The target is an antibiotic biosynthesis monooxygenase from Desulfobulbaceae bacterium A2, or possibly one domain of it. Its site combines helical surfaces, adjoining loops and a few strand residues, and faces a 94-residue minibinder with four helices.

Target sequence: MLAVVVELHVEEQQRQEYLQLAARLGQQLEQIDGFLSIERFESLSQPGRILSLSYWRDEEAVARWRQQEAHRAAQSQARNGLLRQYRFTVLQALRQYGKEARDQAPVDSRSFHGV

Starting binder: GLTLDDIVEAYAEKGLAFDSTGEYIFFLIGIKRSAKSDEDIDRKLEEAREWMRESFAEVLRENGVENDEELVREVNEMIEADIAEYRELIDLLN

Co-folded model of the target and the binder:
């Protein structure tokens, strides 16, 4: 299971427009085989600093997502410099557990069958 | 033979595609905010269509498939679908 983290800054006057389009485009992700979830968060200390967190079954699912978006032609003249700072991080989930899902929790709180 | 997915991958490898959904979103916001009227939006989208046709035609030619009529048709249909999406998303931004 992979997580994709995207960090960016959105100017205040564009925040509503950004969130509206992000939500609409996020609905398209549900059609991708291996898409699990996506949610957006705003920084508590830096208004306009947005984090997008998505979960994917495997690298093939992430590749399908990137290929689905790769056809969107980026006109060099139209890039306008509107996207301020952004960073993508693709993460391998080594373990995931919670209050109900305990099979990967620390050894002192579960029985772990592994390596 | 090469597929539409192969052409799209080659297009992205040349840096011609948006790197992220964020870049795409800000491109659309940029069109909406810089346009002076609905007619001006239409003009900007026509420019985008023409640029996309030219840039994909170059990728097709570089990959030796510019004469593959079915593949060329698929690319052009994809471009039209993209332009239609651009208009739909811009219209959401009232």
């Amino acid at each position: 299971m992979l997580a994709v983290v995207v960090e960016l800054h959105v100017e205040e006057q564009q925040r509503q427009e950004y969130l509206q389009l992000a939500a609409r485009l996020g609905q398209q992700l549900e059609q991708i085989d291996g898409f699990l979830s996506i949610e957006r968060f705003e920084s508590l200390s830096q208004p306009g600093r947005i984090l997008s967190l998505s979960y994917w079954r495997d690298e093939e699912a992430v590749a399908r997502w990137r290929q689905q978006e790769a056809h969107r032609a980026a006109q060099s003249q139209a890039r306008n410099g509107l996207l301020r700072q952004y960073r993508f991080t693709v993460l391998q989930a080594l373990r995931q557990y919670g209050k109900e899902a305990r099979d990967q929790a620390p050894v002192d709180s579960r029985s772990f069958h592994g390596v | 033979g090469l597929t539409l997915d192969d052409i799209v991958e080659a297009y992205a490898e040349k840096g011609l595609a948006f790197d992220s959904t964020g870049e795409y979103i800000f491109f659309l916001i940029g069109i909406k905010r810089s346009a002076k009227s609905d007619e001006d939006i239409d003009r900007k989208l026509e420019e985008a269509r023409e640029w996309m046709r030219e840039s994909f035609a170059e990728v097709l030619r570089e990959n030796g498939v510019e004469n593959d009529e079915e593949l060329v048709r698929e690319v052009n249909e994809m471009i039209e679908a993209d332009i239609a999406e651009y208009r739909e998303l811009i219209d959401l931004l009232n």

All structures and binding effects here are computed estimates, and none has been tested experimentally. Substitutions are always in the binder, and each design is compared with the parent sequence, the best one so far.

Q: What does Phe26Tyr/Phe27Met do?

A: The design comes out level in the prediction. Tyr26 still rests against target Val10, Tyr18 and Leu82, and hydrogen-bonds to the target's Glu11 backbone, but leaves target Gln14 and Leu83. Met27 makes no lasting contact, where phenylalanine made little. The gains and losses may cancel.

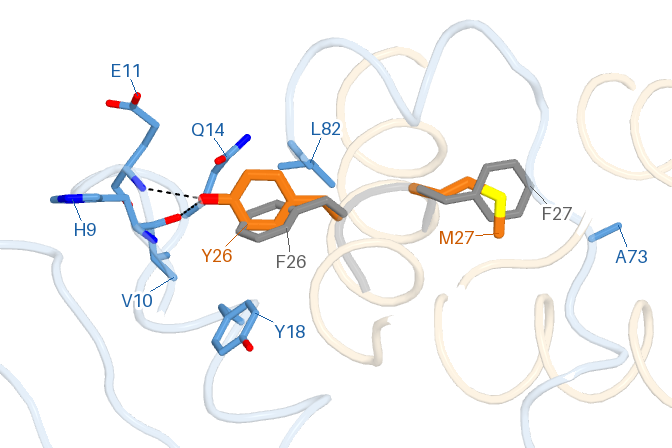
Phe26Tyr/Phe27Met near target Val10, Glu11, Tyr18 and Leu82, with old side chains gray, new ones orange and target residues blue. Each close-up shows one of several predicted models, with close polar atoms joined by dashes; a bond that most other predictions lack is treated as absent in the text.

Q: How does Ala17Val/Asp19Ala/Leu28Val/Ile29Thr fare?

A: It falls far behind in the prediction. Val17 loses alanine's backbone hydrogen bond to target Arg79. Ala19 touches target Tyr86 and Val28 keeps target Leu21, but the smaller, polar Thr29 gives up isoleucine's packing against target Gln14, Glu17 and Tyr18. Losses in both the loop and the second helix could contribute.

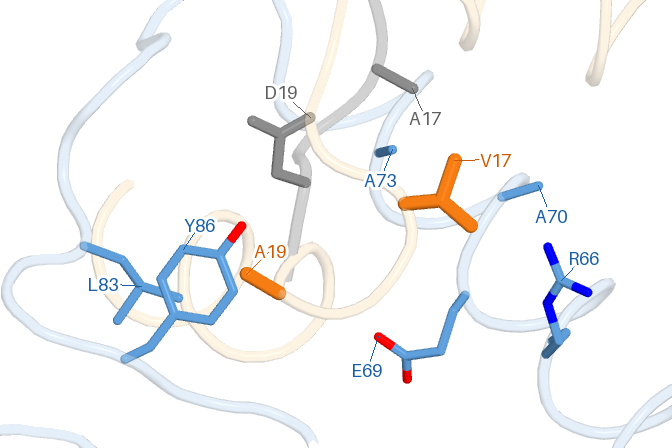
Ala17Val/Asp19Ala near target Ala70 and Tyr86, with the old binder laid onto the new pose.

Q: What about Leu16Ala/Arg33Lys/Asp82Glu/Leu93Ser?

A: The prediction puts it far behind. Ala16 loses a backbone hydrogen bond with target Ala74. Lys33 stays positive but reproduces neither arginine's salt bridge to target Glu17 nor its bond to the target's Gln13 backbone. Glu82 touches target His71 without aspartate's hydrogen bond. Ser93 gains one to target Glu17, apparently too little to compensate.

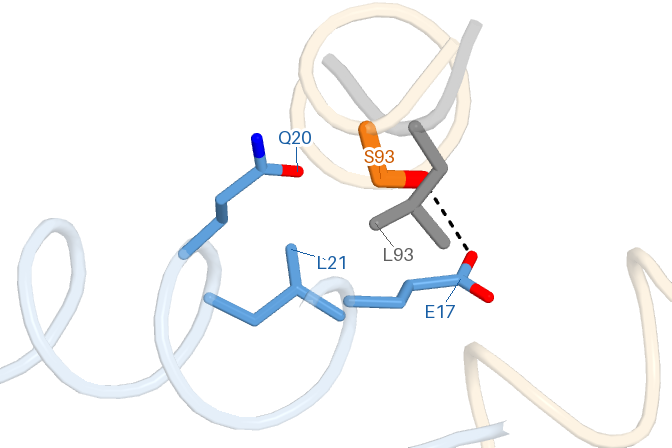
Leu93Ser beside target Glu17, Gln20 and Leu21.

Q: Where does Phe18Ile/Asp82Glu/Glu88Ala/Leu93Ile land?

A: It comes out behind in the prediction. Phe18 lay along target Arg72, Ala73 and Ala74 and shared a backbone hydrogen bond with the arginine; Ile18 keeps only the alanine at 73. Glu82 again lacks the bond to target His71, and Ala88 cannot pair with target Arg24. Ile93 preserves leucine's contacts, so the other three are likelier causes.

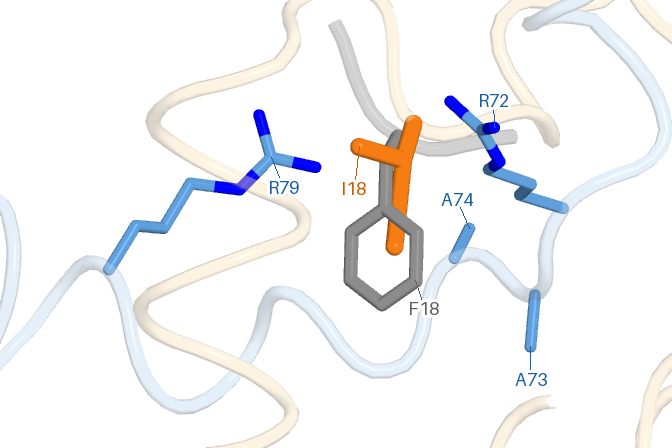
Phe18Ile beside target Arg72, Ala73 and Ala74.

Q: What happens with Val8Ile?

A: This design comes out ahead in the prediction and becomes the parent sequence. Both side chains sit against target Ala70 and His71, while binder Asp5 loses a backbone hydrogen bond to target Gln67. Isoleucine's extra carbon may fill the space better, though the contacts alone do not explain the gain.

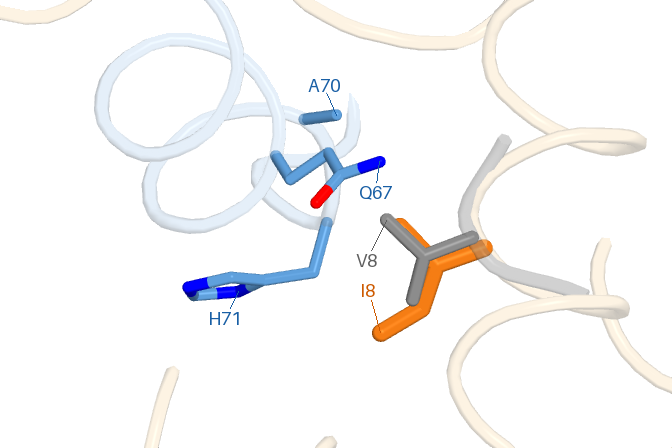
Val8Ile beside target Gln67, Ala70 and His71.

Q: How does Ile8Val/Phe26Ala/Asp82Asn/Leu92Glu compare?

A: It trails in the prediction. Besides undoing the favorable isoleucine, it shrinks residue 26: phenylalanine reached target Leu8, Val10, Gln14, Tyr18, Leu82 and Leu83, while alanine reaches only the last. Asn82 bonds to the target's His71 backbone, and Glu92 forms a salt bridge with target Arg24. These polar contacts seem unable to offset the lost nonpolar bulk.

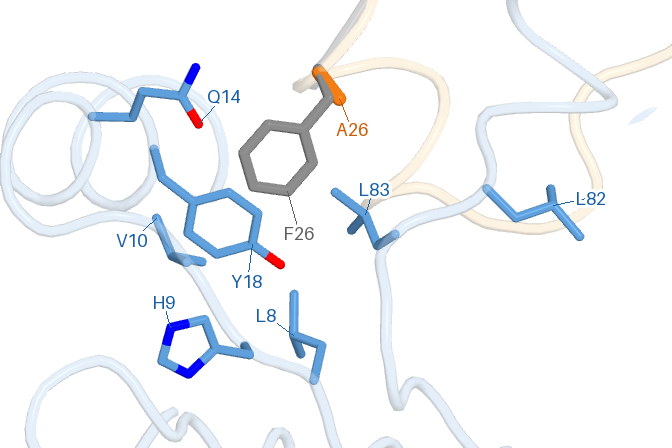
Phe26Ala among target Leu8, Val10, Tyr18, Leu82 and Leu83.

Q: What is the effect of Phe26Met/Trp51Tyr?

A: Predicted binding is about unchanged. Met26 covers less than phenylalanine but holds target Tyr18, Leu82 and Leu83. Tyr51 keeps target Gln75 while releasing Ala73 and Ala74. Neither original ring appears essential, and the parent sequence stays.

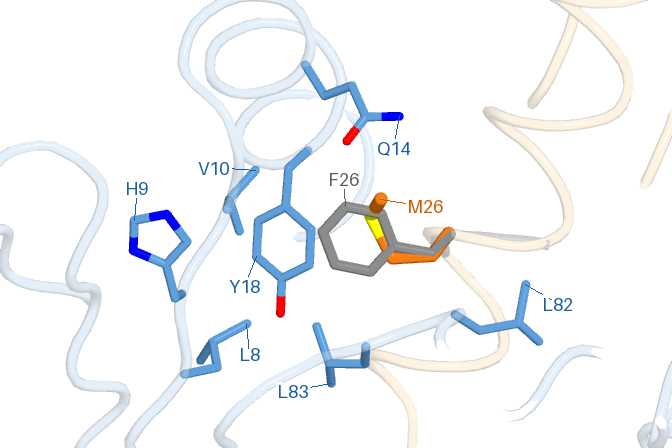
Phe26Met near target Tyr18, Leu82 and Leu83.

Q: What does Leu28Phe/Arg33Gln do?

A: It comes out far behind in the prediction. Phe28 meets target Leu21, as leucine did. Neutral Gln33 only grazes target Gln13, Gln14 and Glu17, where arginine supplied packing, a hydrogen bond and a salt bridge. That loss is the visible suspect, although the bulkier Phe28 may share responsibility.

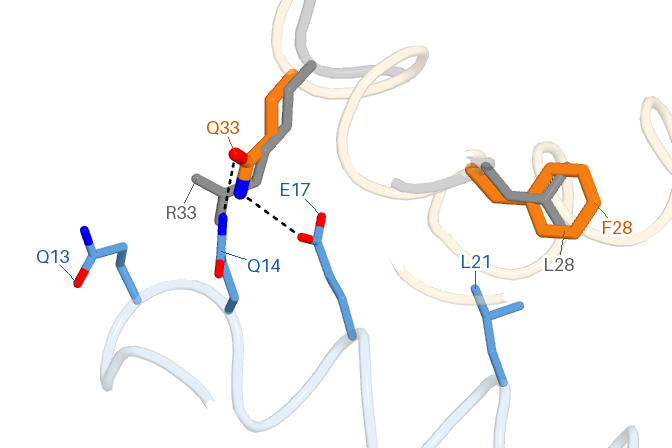
Leu28Phe/Arg33Gln beside target Gln13, Gln14, Glu17 and Leu21.

Q: And Ala17Glu/Thr21His/Arg33Asp/Asp82Thr?

A: Here too the design is far behind in the prediction. Binder Glu17 loses alanine's contacts with target Ala70 and Arg79. His21 trades threonine's hydrogen bond to target Glu69 for one to target Trp65, and Thr82 lets go of target His71. Asp33 places a negative charge near target Glu17, probably turning attraction into repulsion.

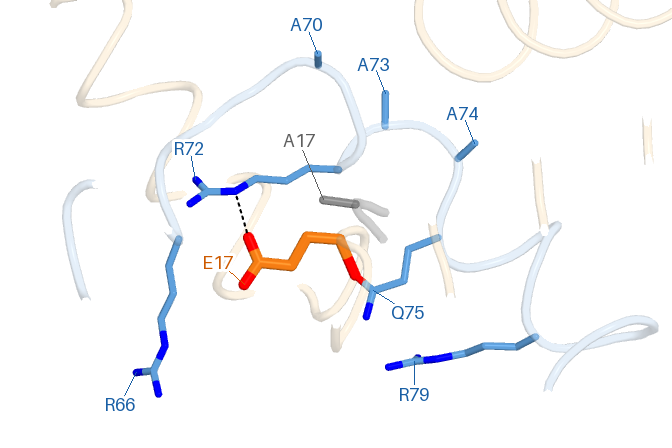
Ala17Glu near target Arg66, Ala70 and Arg79.

Q: How does Phe26Met/Gly30Ser/Ala48Asn/Leu92Met fare?

A: It moves ahead in the prediction, and all four substitutions enter the parent sequence. Met26 keeps target Tyr18 and Leu82, and Ser30 brushes that leucine. Asn48, where alanine was scarcely in contact, hydrogen-bonds to the target's Ala73 backbone and touches target Ala74. Met92 retains target Arg24 and adds a backbone hydrogen bond to target Gln20. The new bonds may help, but no substitution can be credited alone.

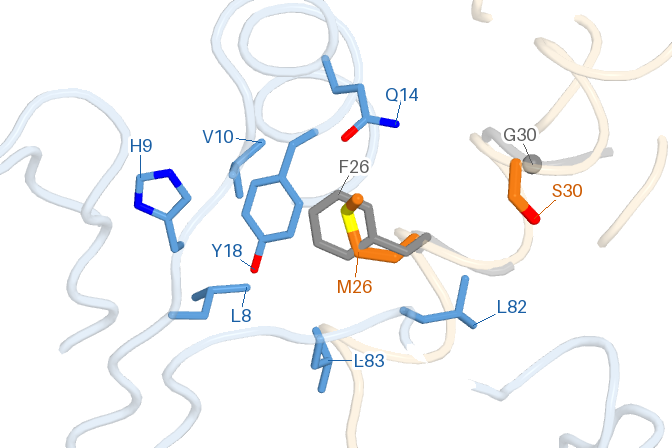
Phe26Met/Gly30Ser near target Tyr18 and Leu82.

Q: What happens with Tyr24Lys?

A: The design drops far behind in the prediction. Lysine touches target Leu25 and Arg72, as tyrosine did, but brings a positive charge close to the arginine. Binder Phe18 also loses its backbone bond to that residue. Repulsion and the loss of a flat ring to pack against it are plausible causes.

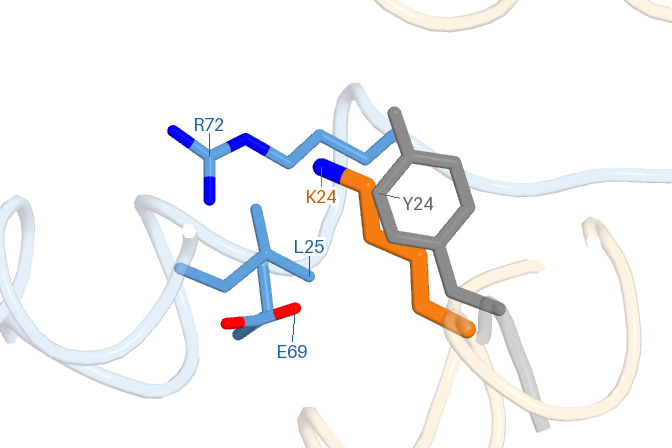
Tyr24Lys beside target Leu25, Glu69 and Arg72.

Q: What about Lys32Arg?

A: It finishes about even in the prediction. Either positive side chain only skims target Glu17, which may be why exchanging them matters little. Lysine stays.

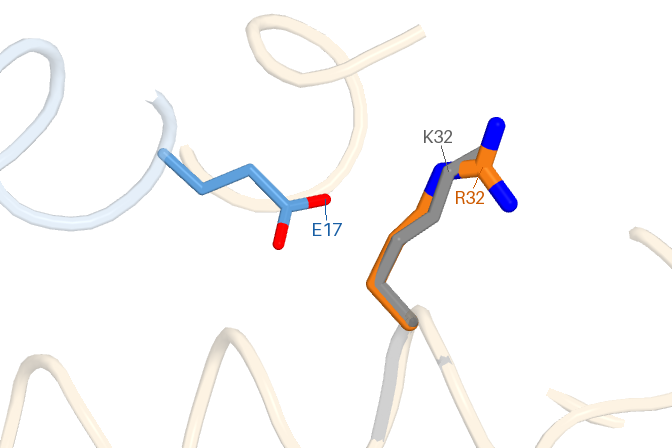
Lys32Arg near target Glu17.

Q: Where does Gly22Asp/Phe56Tyr land?

A: The pair comes out ahead in the prediction and joins the parent sequence. Both original residues had only marginal contact. Asp22 now sits against target Leu8 and hydrogen-bonds to target Tyr18, while Tyr56, with its added hydroxyl, bonds to the target's His71 backbone. Either or both may account for the gain.

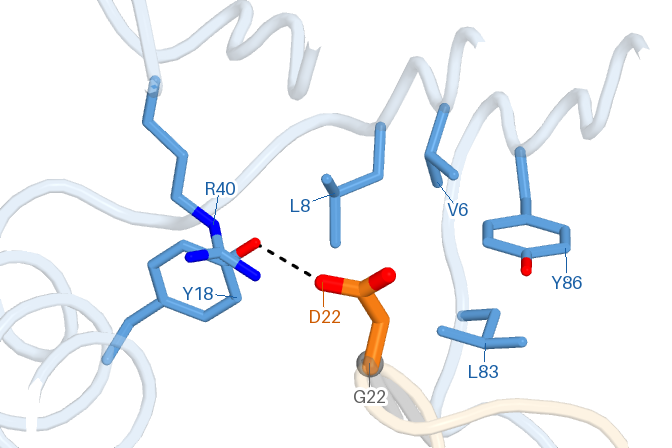
Gly22Asp near target Leu8, Tyr18 and Arg40.

Q: What does Glu85Phe do?

A: The prediction shows little difference. Glutamate offered a hydrogen bond to target Gln28 and a salt bridge to target Arg72; phenylalanine instead lies against target Arg24, Leu25 and Gln28. Packing seems to make up for the polar contacts, and glutamate is retained.

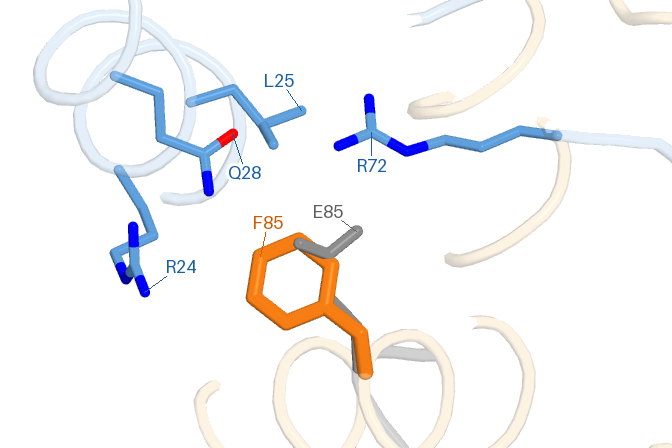
Glu85Phe among target Arg24, Leu25, Gln28 and Arg72.

Q: How does Leu16Phe/Tyr24Phe compare?

A: It draws level in the prediction and is not carried forward. Residue 16 remains at the fringe of the interface, and Phe24 preserves tyrosine's contacts with target Leu25 and Arg72. Together with the lysine result, this suggests that an uncharged ring matters at 24 and the hydroxyl is dispensable.

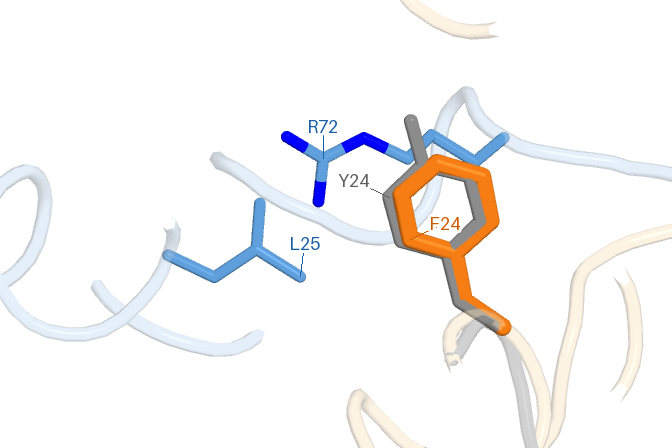
Tyr24Phe beside target Leu25 and Arg72.

Q: What is the effect of Gly15Glu/Phe18Gln/Met78Gln/Asp82Ser?

A: The design comes out behind in the prediction. Glu15 adds a hydrogen bond to the target's Ser76 backbone, Gln78 still touches target His71, and Ser82 bonds to that histidine's backbone. Gln18, however, abandons phenylalanine's packing and backbone bond along target Arg72 to Ala74, and binder Ala17 loses its contacts too. A disturbed binder loop is a reasonable explanation.

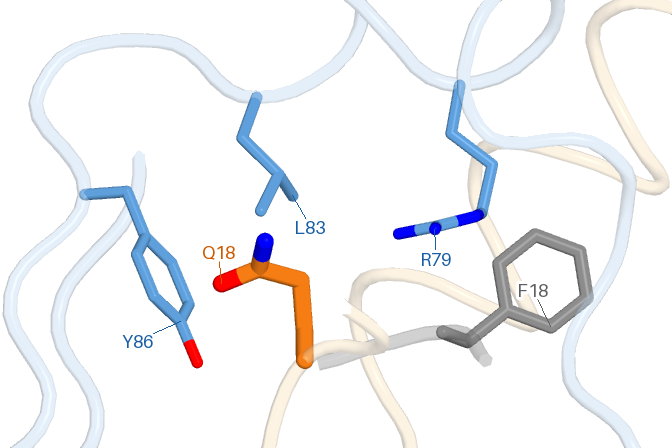
Phe18Gln near target Arg79, Leu83 and Tyr86, with the old binder laid onto the new pose.

The best design overall carries Val8Ile/Gly22Asp/Phe26Met/Gly30Ser/Ala48Asn/Phe56Tyr/Leu92Met. It comes out far ahead of the starting binder in the prediction, and its modeled interface is a confident one.

Final binder: GLTLDDIIEAYAEKGLAFDSTDEYIMFLISIKRSAKSDEDIDRKLEENREWMRESYAEVLRENGVENDEELVREVNEMIEADIAEYRELIDMLN

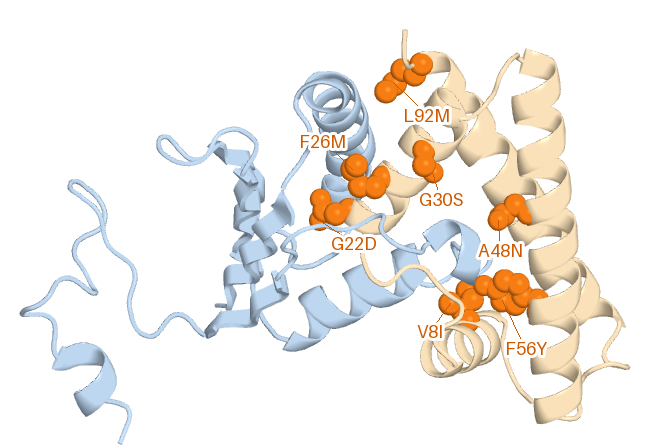
The whole final complex, with the target pale blue, the binder pale orange and side chains that differ from the start as orange spheres.

Against this target, the predictions favor a largely nonpolar face on the binder's second helix: an uncharged ring at 24, Ile25, Leu28 and Ile29 along target Tyr18, Leu21 and Leu25, and a sizable side chain at 26 toward target Leu82. Arg33 appears to anchor that helix at target Gln13 and Glu17.

Around the target's stretch from Ala70 to Arg79, they favor binder Ile8, a small Ala17, an aromatic Phe18 and Asp82. Hydrogen-bonding side chains at binder positions 22, 48 and 56 accompany predicted gains, although none was tested alone. Positions 32 and 85 tolerate the alternatives tried.

The clearest thing to avoid is lysine at 24, beside target Arg72. Every design replacing binder Ala17, Phe18, Leu28, Arg33 or Asp82 also falls behind in the prediction, so these are best kept, with the caution that each was changed only alongside other residues.